# Side-chain changes in a minibinder against a DUF1801 protein

The target was a DUF1801 domain-containing protein from Alphaproteobacteria.

Target sequence: MLRLRALIHRVAKELPRVGQLAESLKWGQPSFTPQKANVGSSVRLAPSADGRVGLYFICRTGLVNRFREIYPQGLVFEGNRAILLTPGGAVDRDILAHCIAMALTYHLDRQGT

The starting binder had 63 residues and three helices.

Starting sequence: QSLPLRAMEELLELWKKFPKPASAKDAAMIKKFKKLFEEGLKNGDDAPFAAYQAAVDKADAED

Folding the sequences together gives this model.
Amino acid sequence: MLRLRALIHRVAKELPRVGQLAESLKWGQPSFTPQKANVGSSVRLAPSADGRVGLYFICRTGLVNRFREIYPQGLVFEGNRAILLTPGGAVDRDILAHCIAMALTYHLDRQGT
Amino acid sequence: QSLPLRAMEELLELWKKFPKPASAKDAAMIKKFKKLFEEGLKNGDDAPFAAYQAAVDKADAED
């Protein structure tokens, strides 16, 4: 989980329109949300029941379904809410960074067409 | 040890390290499940993890 926290902050730093992230425990899970209003949706980290680490997204955003469309292979998903990551497993950091960026810019991207 | 019991251990350790719940409701949720996870781990009972996941799902749906 700590390496994923660092990745989330690195992605935000590389996206000037995102700005500062607020970190807190939401429902007992580390949550990362742009501090500026109308920029993006939160990203959360938590262990899953199957020994993986979950990268969780707000279900009503539909982000996980969009990630599944873009990356039909290379990621493991849990329903409409999570990307599941195996500790020590093969992880494409560029794919994860892209998914995180989409969440953090969620509202900015929806301002288009 | 079962994988859900390990997940409960990881959350307990996380809650020691993260000092700041988002709200009083989040703090109350952590307090409740901290106690339930500690009891479950003592007894080898992973049912509290499923209850926790259901509570998170309900809170997400209400948000």

The site on the target included the strand residues Ser24 to Lys26, a loop bearing Trp27 and Gly28, and the following Gln29 and Pro30. It also took in the stretch from Pro47 to Gly51, together with Met1, Arg44, Arg60 and Arg81. All structures and binding effects described here were computed, and none was measured in a laboratory. Each design altered the best binder found up to that point, called the working design, and was compared with it.

## 1. Ala22Gln

Ala22Gln produced no appreciable difference in predicted binding. This binder residue, in the loop after the first helix, was hydrogen-bonded backbone to backbone with the target's Leu25. Glutamine preserved that bond, added one to target Ser24 and lay against Lys26. The additions may have merely replaced interactions with water, and alanine was kept.

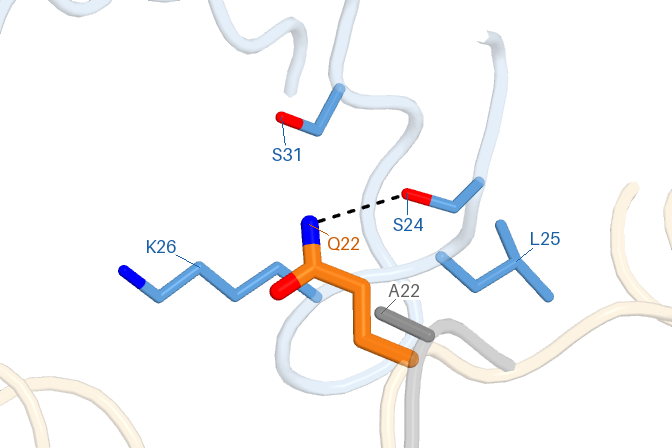
Ala22Gln beside target Ser24, Leu25 and Lys26, with the old side chain in gray, the new one in orange and target residues in blue. Only one of the repeated predictions is pictured each time, with dashes for its possible hydrogen bonds; some don't hold up in repeat predictions, and the text doesn't count them.

## 2. Ile30Ala

For Ile30Ala, predicted binding was lower. Isoleucine reached from the binder's second helix to the target's Leu25 and Gly28, whereas alanine made no lasting contact. New contacts from the binder's Trp15 and Phe18 did not compensate, which suggested that this spot needed nonpolar bulk. The change was dropped.

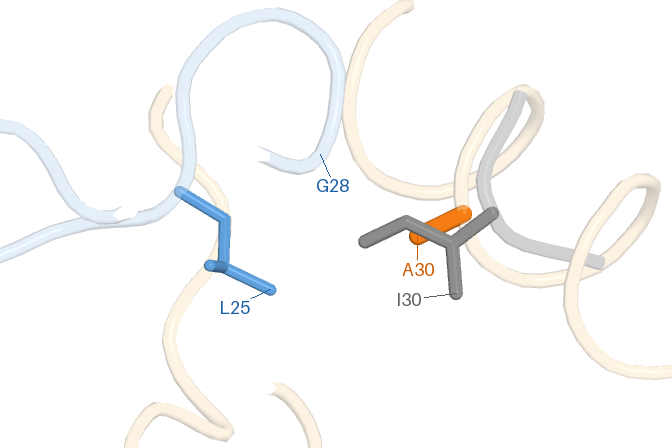
Ile30Ala with target Leu25 and Gly28.

## 3. Lys17Glu and Asp26His

Under Lys17Glu and Asp26His together, modelled binding was worse. In the first helix, lysine had no persistent target contact, and glutamate only grazed the target's Leu2. In the second, histidine retained aspartate's contacts with target Lys26 and Trp27, including the hydrogen bond to the Trp27 backbone, but gave up the negative charge. The binder's Asp60 and Asp63 also left Trp27. The effects of the pair could not be separated here, and neither change was kept.

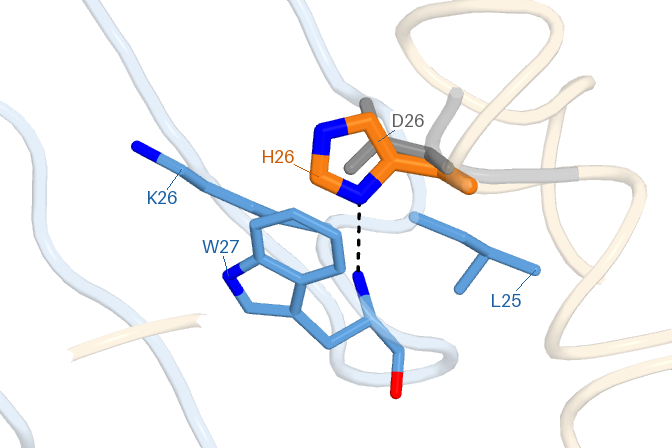
Asp26His with target Leu25, Lys26 and Trp27.

## 4. Glu10Arg

Predicted binding stayed put with Glu10Arg. Both side chains rested on the target's Pro47 from the first helix, and arginine added a hydrogen bond to the backbone of target Gly51. The position appeared to tolerate either charge, and glutamate remained.

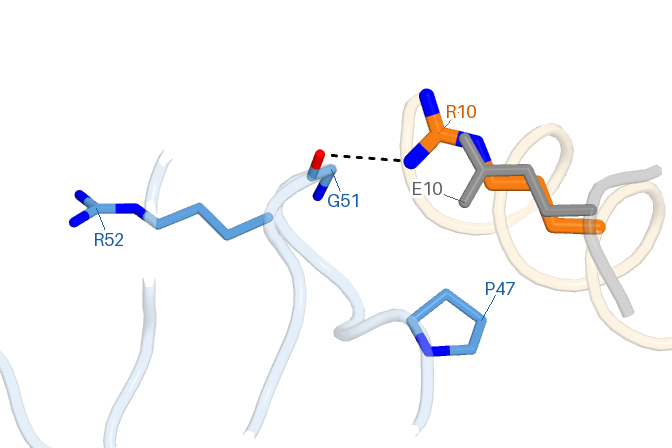
Glu10Arg near target Pro47, Gly51 and Arg52.

## 5. Phe18Tyr and Ala24Lys

Against the working design, Phe18Tyr with Ala24Lys kept computed affinity near baseline. The loop phenylalanine had touched the target's Leu25; tyrosine also met Glu23 and Pro30 and formed a hydrogen bond to Glu23. Binder position 24, in the second helix, stayed clear of the target as either residue. The broader contact brought no net gain, and the pair was set aside.

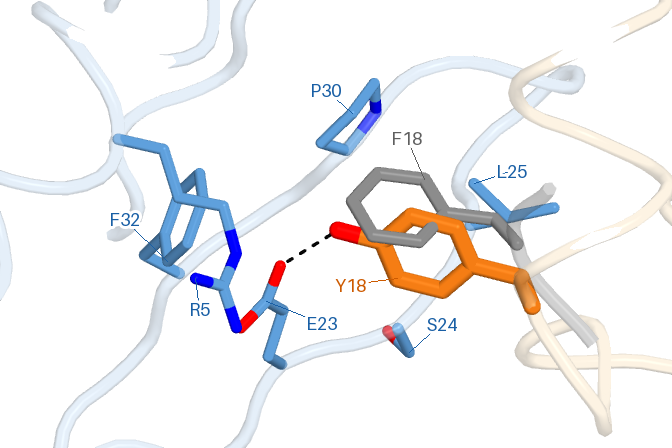
Phe18Tyr among target Glu23, Leu25 and Pro30.

## 6. Leu11Lys

What Leu11Lys produced was weaker predicted binding. Leucine in the first helix lay against the target's Pro47, while lysine instead hydrogen-bonded to the backbone of target Gly28. The binder's Ala7 and Glu10 also lost Pro47, and its Phe49 lost Ser48. Leucine's close nonpolar fit was probably worth more than the new bond, and it was retained.

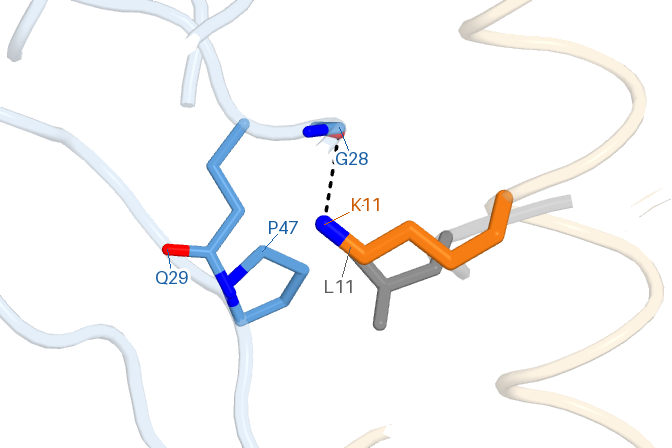
Leu11Lys with target Gly28, Gln29 and Pro47.

## 7. Leu3Pro and Pro19Leu

For Leu3Pro with Pro19Leu, predicted binding was higher. Near the start of the first helix, where proline is readily accommodated, the new residue maintained leucine's contact with the target's Asp50. In the loop, Pro19 had made no stable contact, but leucine settled against target Glu23 and Leu25, while the binder's Phe18 withdrew from Leu25. The new loop contact was a plausible cause, although neither change was tested alone. Both entered the working design.

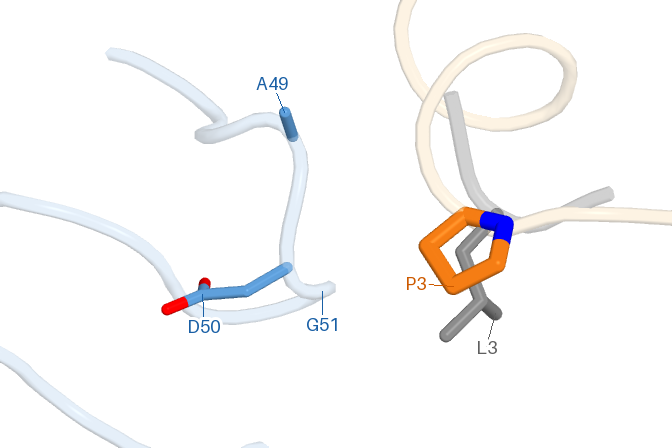
Leu3Pro beside target Ala49, Asp50 and Gly51, with the old binder laid onto the new pose.

## 8. Met29Phe

Under Met29Phe, modelled binding was essentially unaffected. Methionine and phenylalanine each lay against the target's Trp27 from the second helix, so either large nonpolar side chain seemed adequate. The aromatic ring offered no evident advantage, and methionine stayed.

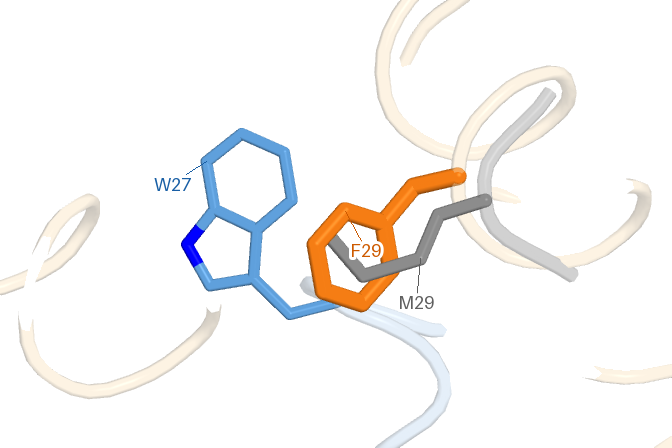
Met29Phe against target Trp27.

## 9. Leu14Ile

Predicted binding went up with Leu14Ile. In the working design, this first-helix leucine touched only the target's Pro30, whereas isoleucine reached Met1 as well. The two residues are isomers, so branching nearer the backbone presumably fitted this nonpolar patch better. The change was carried forward.

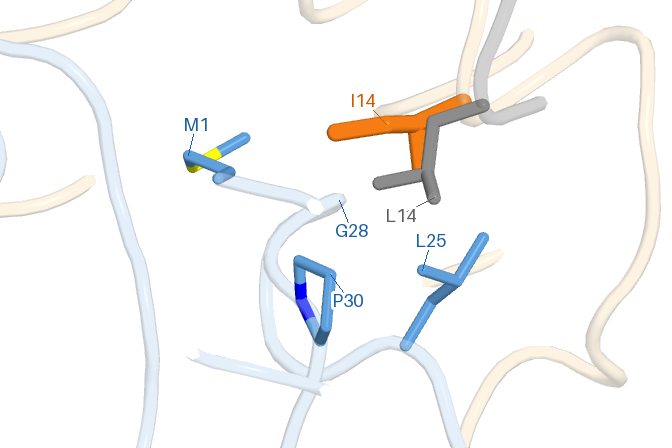
Leu14Ile with target Met1, Leu25, Gly28 and Pro30.

## 10. Tyr52Phe

Relative to the working design, Tyr52Phe lowered computed affinity. From the third helix, tyrosine formed hydrogen bonds with the target's Gln29 and the backbone of Trp27. Phenylalanine, which lacks the hydroxyl, made only glancing contact with them. That group therefore appeared to secure the helix to the target loop, and tyrosine was kept.

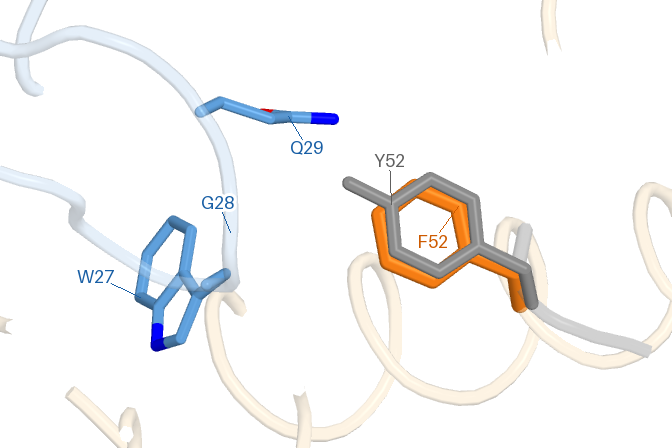
Tyr52Phe with target Trp27, Gly28 and Gln29.

## 11. Leu11Ile

Leu11Ile produced weaker predicted binding. Isoleucine still touched the target's Pro47, so the contacts did not explain the loss. Together with the lysine result, it suggested that this first-helix position depended on leucine's particular shape as well as its nonpolar character. The change was rejected.

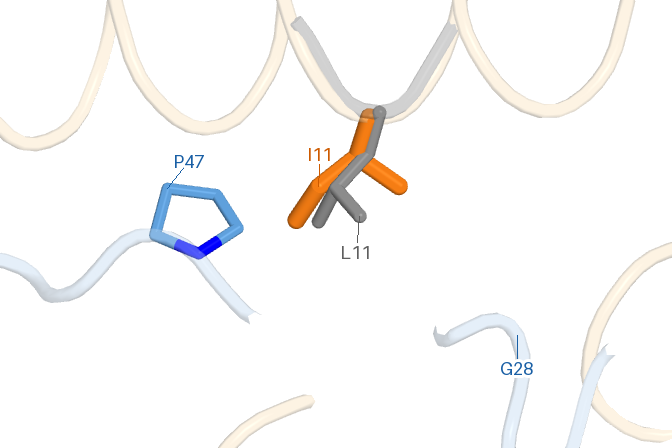
Leu11Ile with target Gly28 and Pro47.

## 12. Leu19Met

For Leu19Met, predicted binding was steady. Methionine in the binder's loop held the contact with target Leu25 but lost that with Glu23. Covering the nonpolar Leu25 may thus have been the more useful role at this position. Leucine remained.

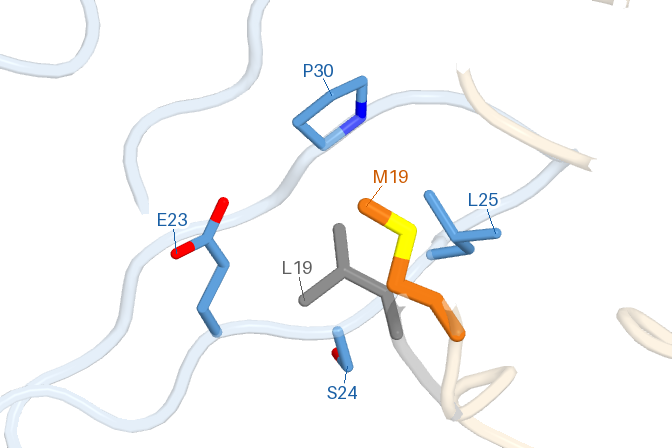
Leu19Met near target Glu23, Ser24 and Leu25.

## 13. Asp26His and Gln53Arg

Under Asp26His and Gln53Arg, modelled binding was far worse. Histidine again preserved the contacts with target Lys26 and Trp27. In the third helix, glutamine had not engaged the target, but arginine placed a positive charge close to the target's Arg81. Removing an acid and adding a base beside a positively charged surface could both have been costly, though their shares were unresolved. Both were discarded.

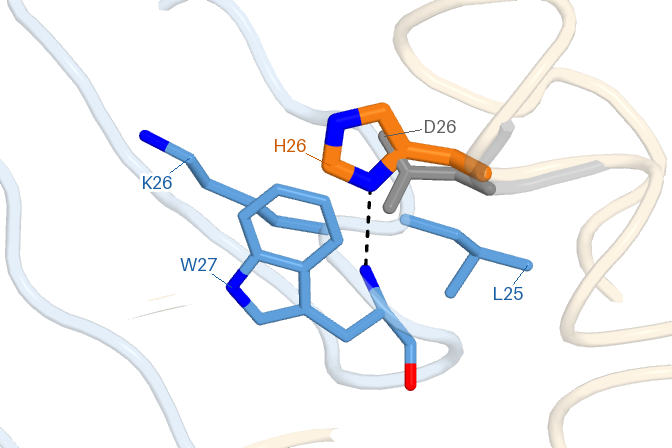
Asp26His alongside target Leu25, Lys26 and Trp27.

## 14. Ile14Leu and Leu19Pro

Predicted binding went down when Ile14Leu and Leu19Pro restored two starting residues. Leu14 kept the target's Pro30 but lost Met1, and Pro19 gave up target Glu23 and Leu25. Salt bridges from binder Asp60 to target Arg81 and from binder Asp63 to target Lys26 also disappeared. The result agreed with the earlier gains but did not isolate position 19. Ile14 and Leu19 were retained.

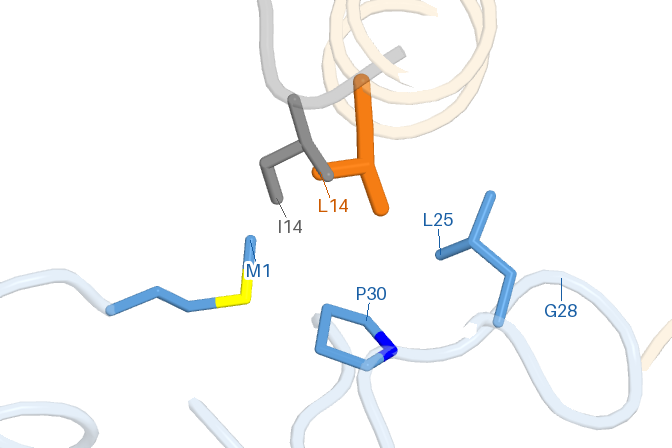
Ile14Leu with target Met1, Leu25, Gly28 and Pro30.

## 15. Lys17Glu

With the working design as the baseline, Lys17Glu left computed affinity about level. Lysine had not engaged the target, whereas glutamate formed a salt bridge with target Arg5, perhaps too exposed to contribute much. This pointed to Asp26His as the likelier liability in design 3, although the binder had since changed. Lysine stayed.

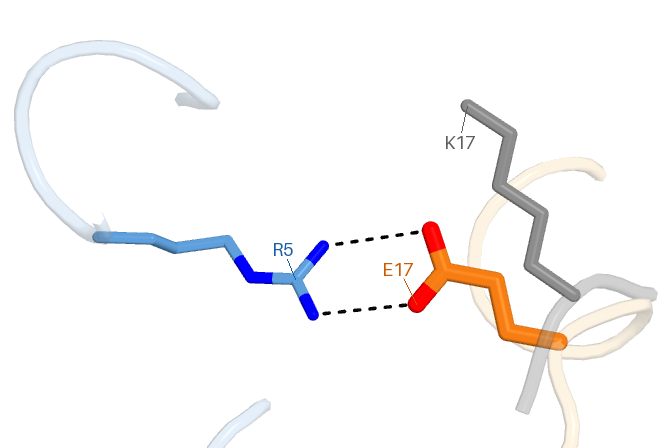
Lys17Glu with target Arg5.

## 16. Asp57Asn

What Asp57Asn produced was practically unaltered predicted binding. Aspartate in the third helix formed a salt bridge with the target's Arg81, which the neutral asparagine only brushed. The bridge apparently added little, but its removal brought no benefit, and aspartate was kept.

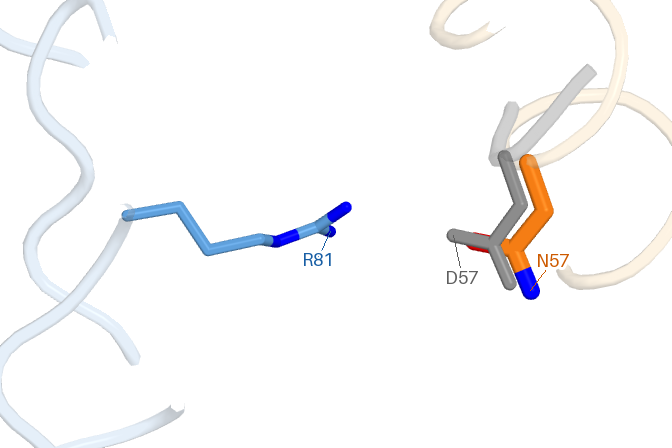
Asp57Asn with target Arg81.

## 17. Phe49Tyr

For Phe49Tyr, predicted binding was lower. Phenylalanine in the third helix lay across the target's Ser48 and Ala49. Tyrosine gained a hydrogen bond to the backbone of target Pro47 but lost Ser48, and the binder's Pro4 parted from Ala49. Accommodating the hydroxyl may have disturbed a snug fit, and the change was dropped.

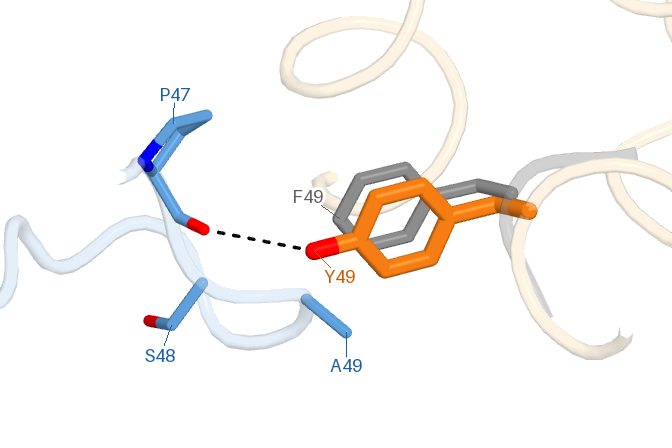
Phe49Tyr with target Pro47, Ser48 and Ala49.

## 18. Asp60Val

Under Asp60Val, modelled binding was better. Late in the third helix, aspartate had touched the target's Trp27 and formed a salt bridge with Arg81; valine kept only the Trp27 contact. The binder's Asp26 stopped resting on Trp27, and its Asp63 lost a salt bridge to target Lys26. A nonpolar neighbour for the indole ring evidently outweighed these losses, perhaps because no charge had to shed water there. Valine joined the working design.

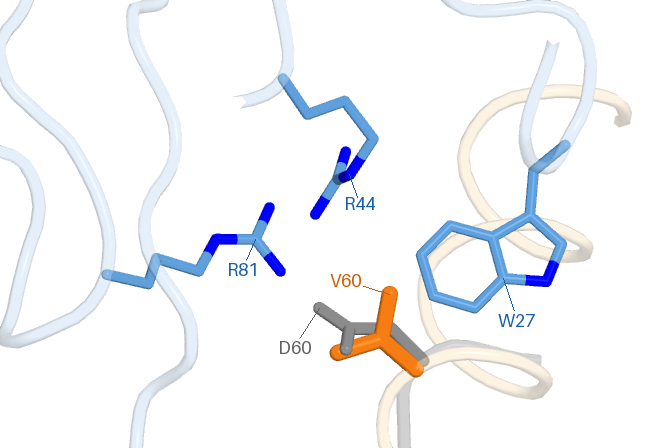
Asp60Val with target Trp27, Arg44 and Arg81.

## 19. Val56Ile

Predicted binding fell with Val56Ile. Both residues met the target's Trp27 from the third helix, but with isoleucine the binder's Asp63 lost its contact with that residue. The extra carbon may have crowded the space around the ring, and valine was retained.

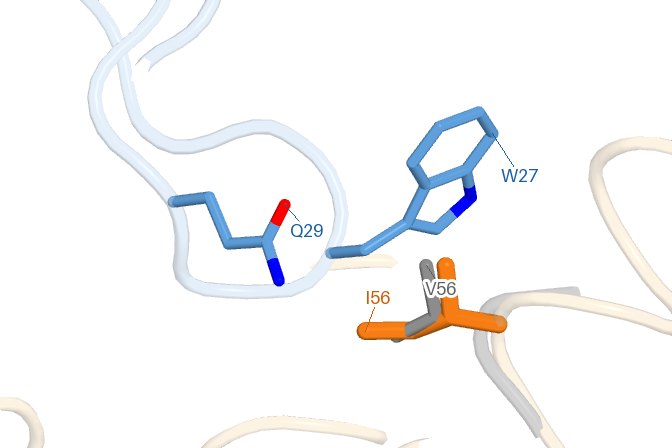
Val56Ile with target Trp27 and Gln29.

## What the predictions favor

The best binder was design 18, which carried Leu3Pro, Leu14Ile, Pro19Leu and Asp60Val. Its predicted binding was far better than that of the starting design, and its interface was modelled with confidence.

Final sequence: QSPPLRAMEELLEIWKKFLKPASAKDAAMIKKFKKLFEEGLKNGDDAPFAAYQAAVDKAVAED

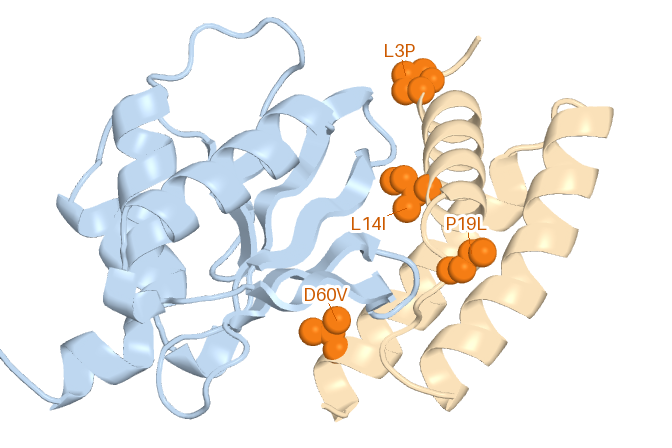
The final complex, with the target in pale blue, the binder in pale orange and side chains that differ from the start as orange spheres.

The predictions favored well-fitted nonpolar side chains around the target's Trp27: methionine or phenylalanine at binder position 29, and valine at 56 and 60. They also favored the bulk of Ile30 against target Leu25 and Gly28, Ile14 against Met1 and Pro30, Leu11 against Pro47, and Phe49 across Ser48 and Ala49. Leucine and methionine served equally at binder position 19, although Leu19 made no persistent contact in the final model and its benefit was never separated from that of Pro3.

Among polar groups, the clearest preference was for the hydroxyl of binder Tyr52, directed at target Gln29 and the Trp27 backbone. The final model also held backbone bonds from binder Lys20 and Ala22 to target Leu25, a bond from binder Trp15 to the target's Gly28 backbone, and a salt bridge between binder Asp26 and target Lys26.

The predictions argued against shrinking binder position 30, enlarging 56, replacing Leu11 with lysine or isoleucine, and adding a hydroxyl at 49. Histidine at 26 and arginine at 53 were suspect, though tested only in combinations. Extra hydrogen bonds and salt bridges at the margins gave no predicted gain, so the models favored a close nonpolar fit over additional polar contacts.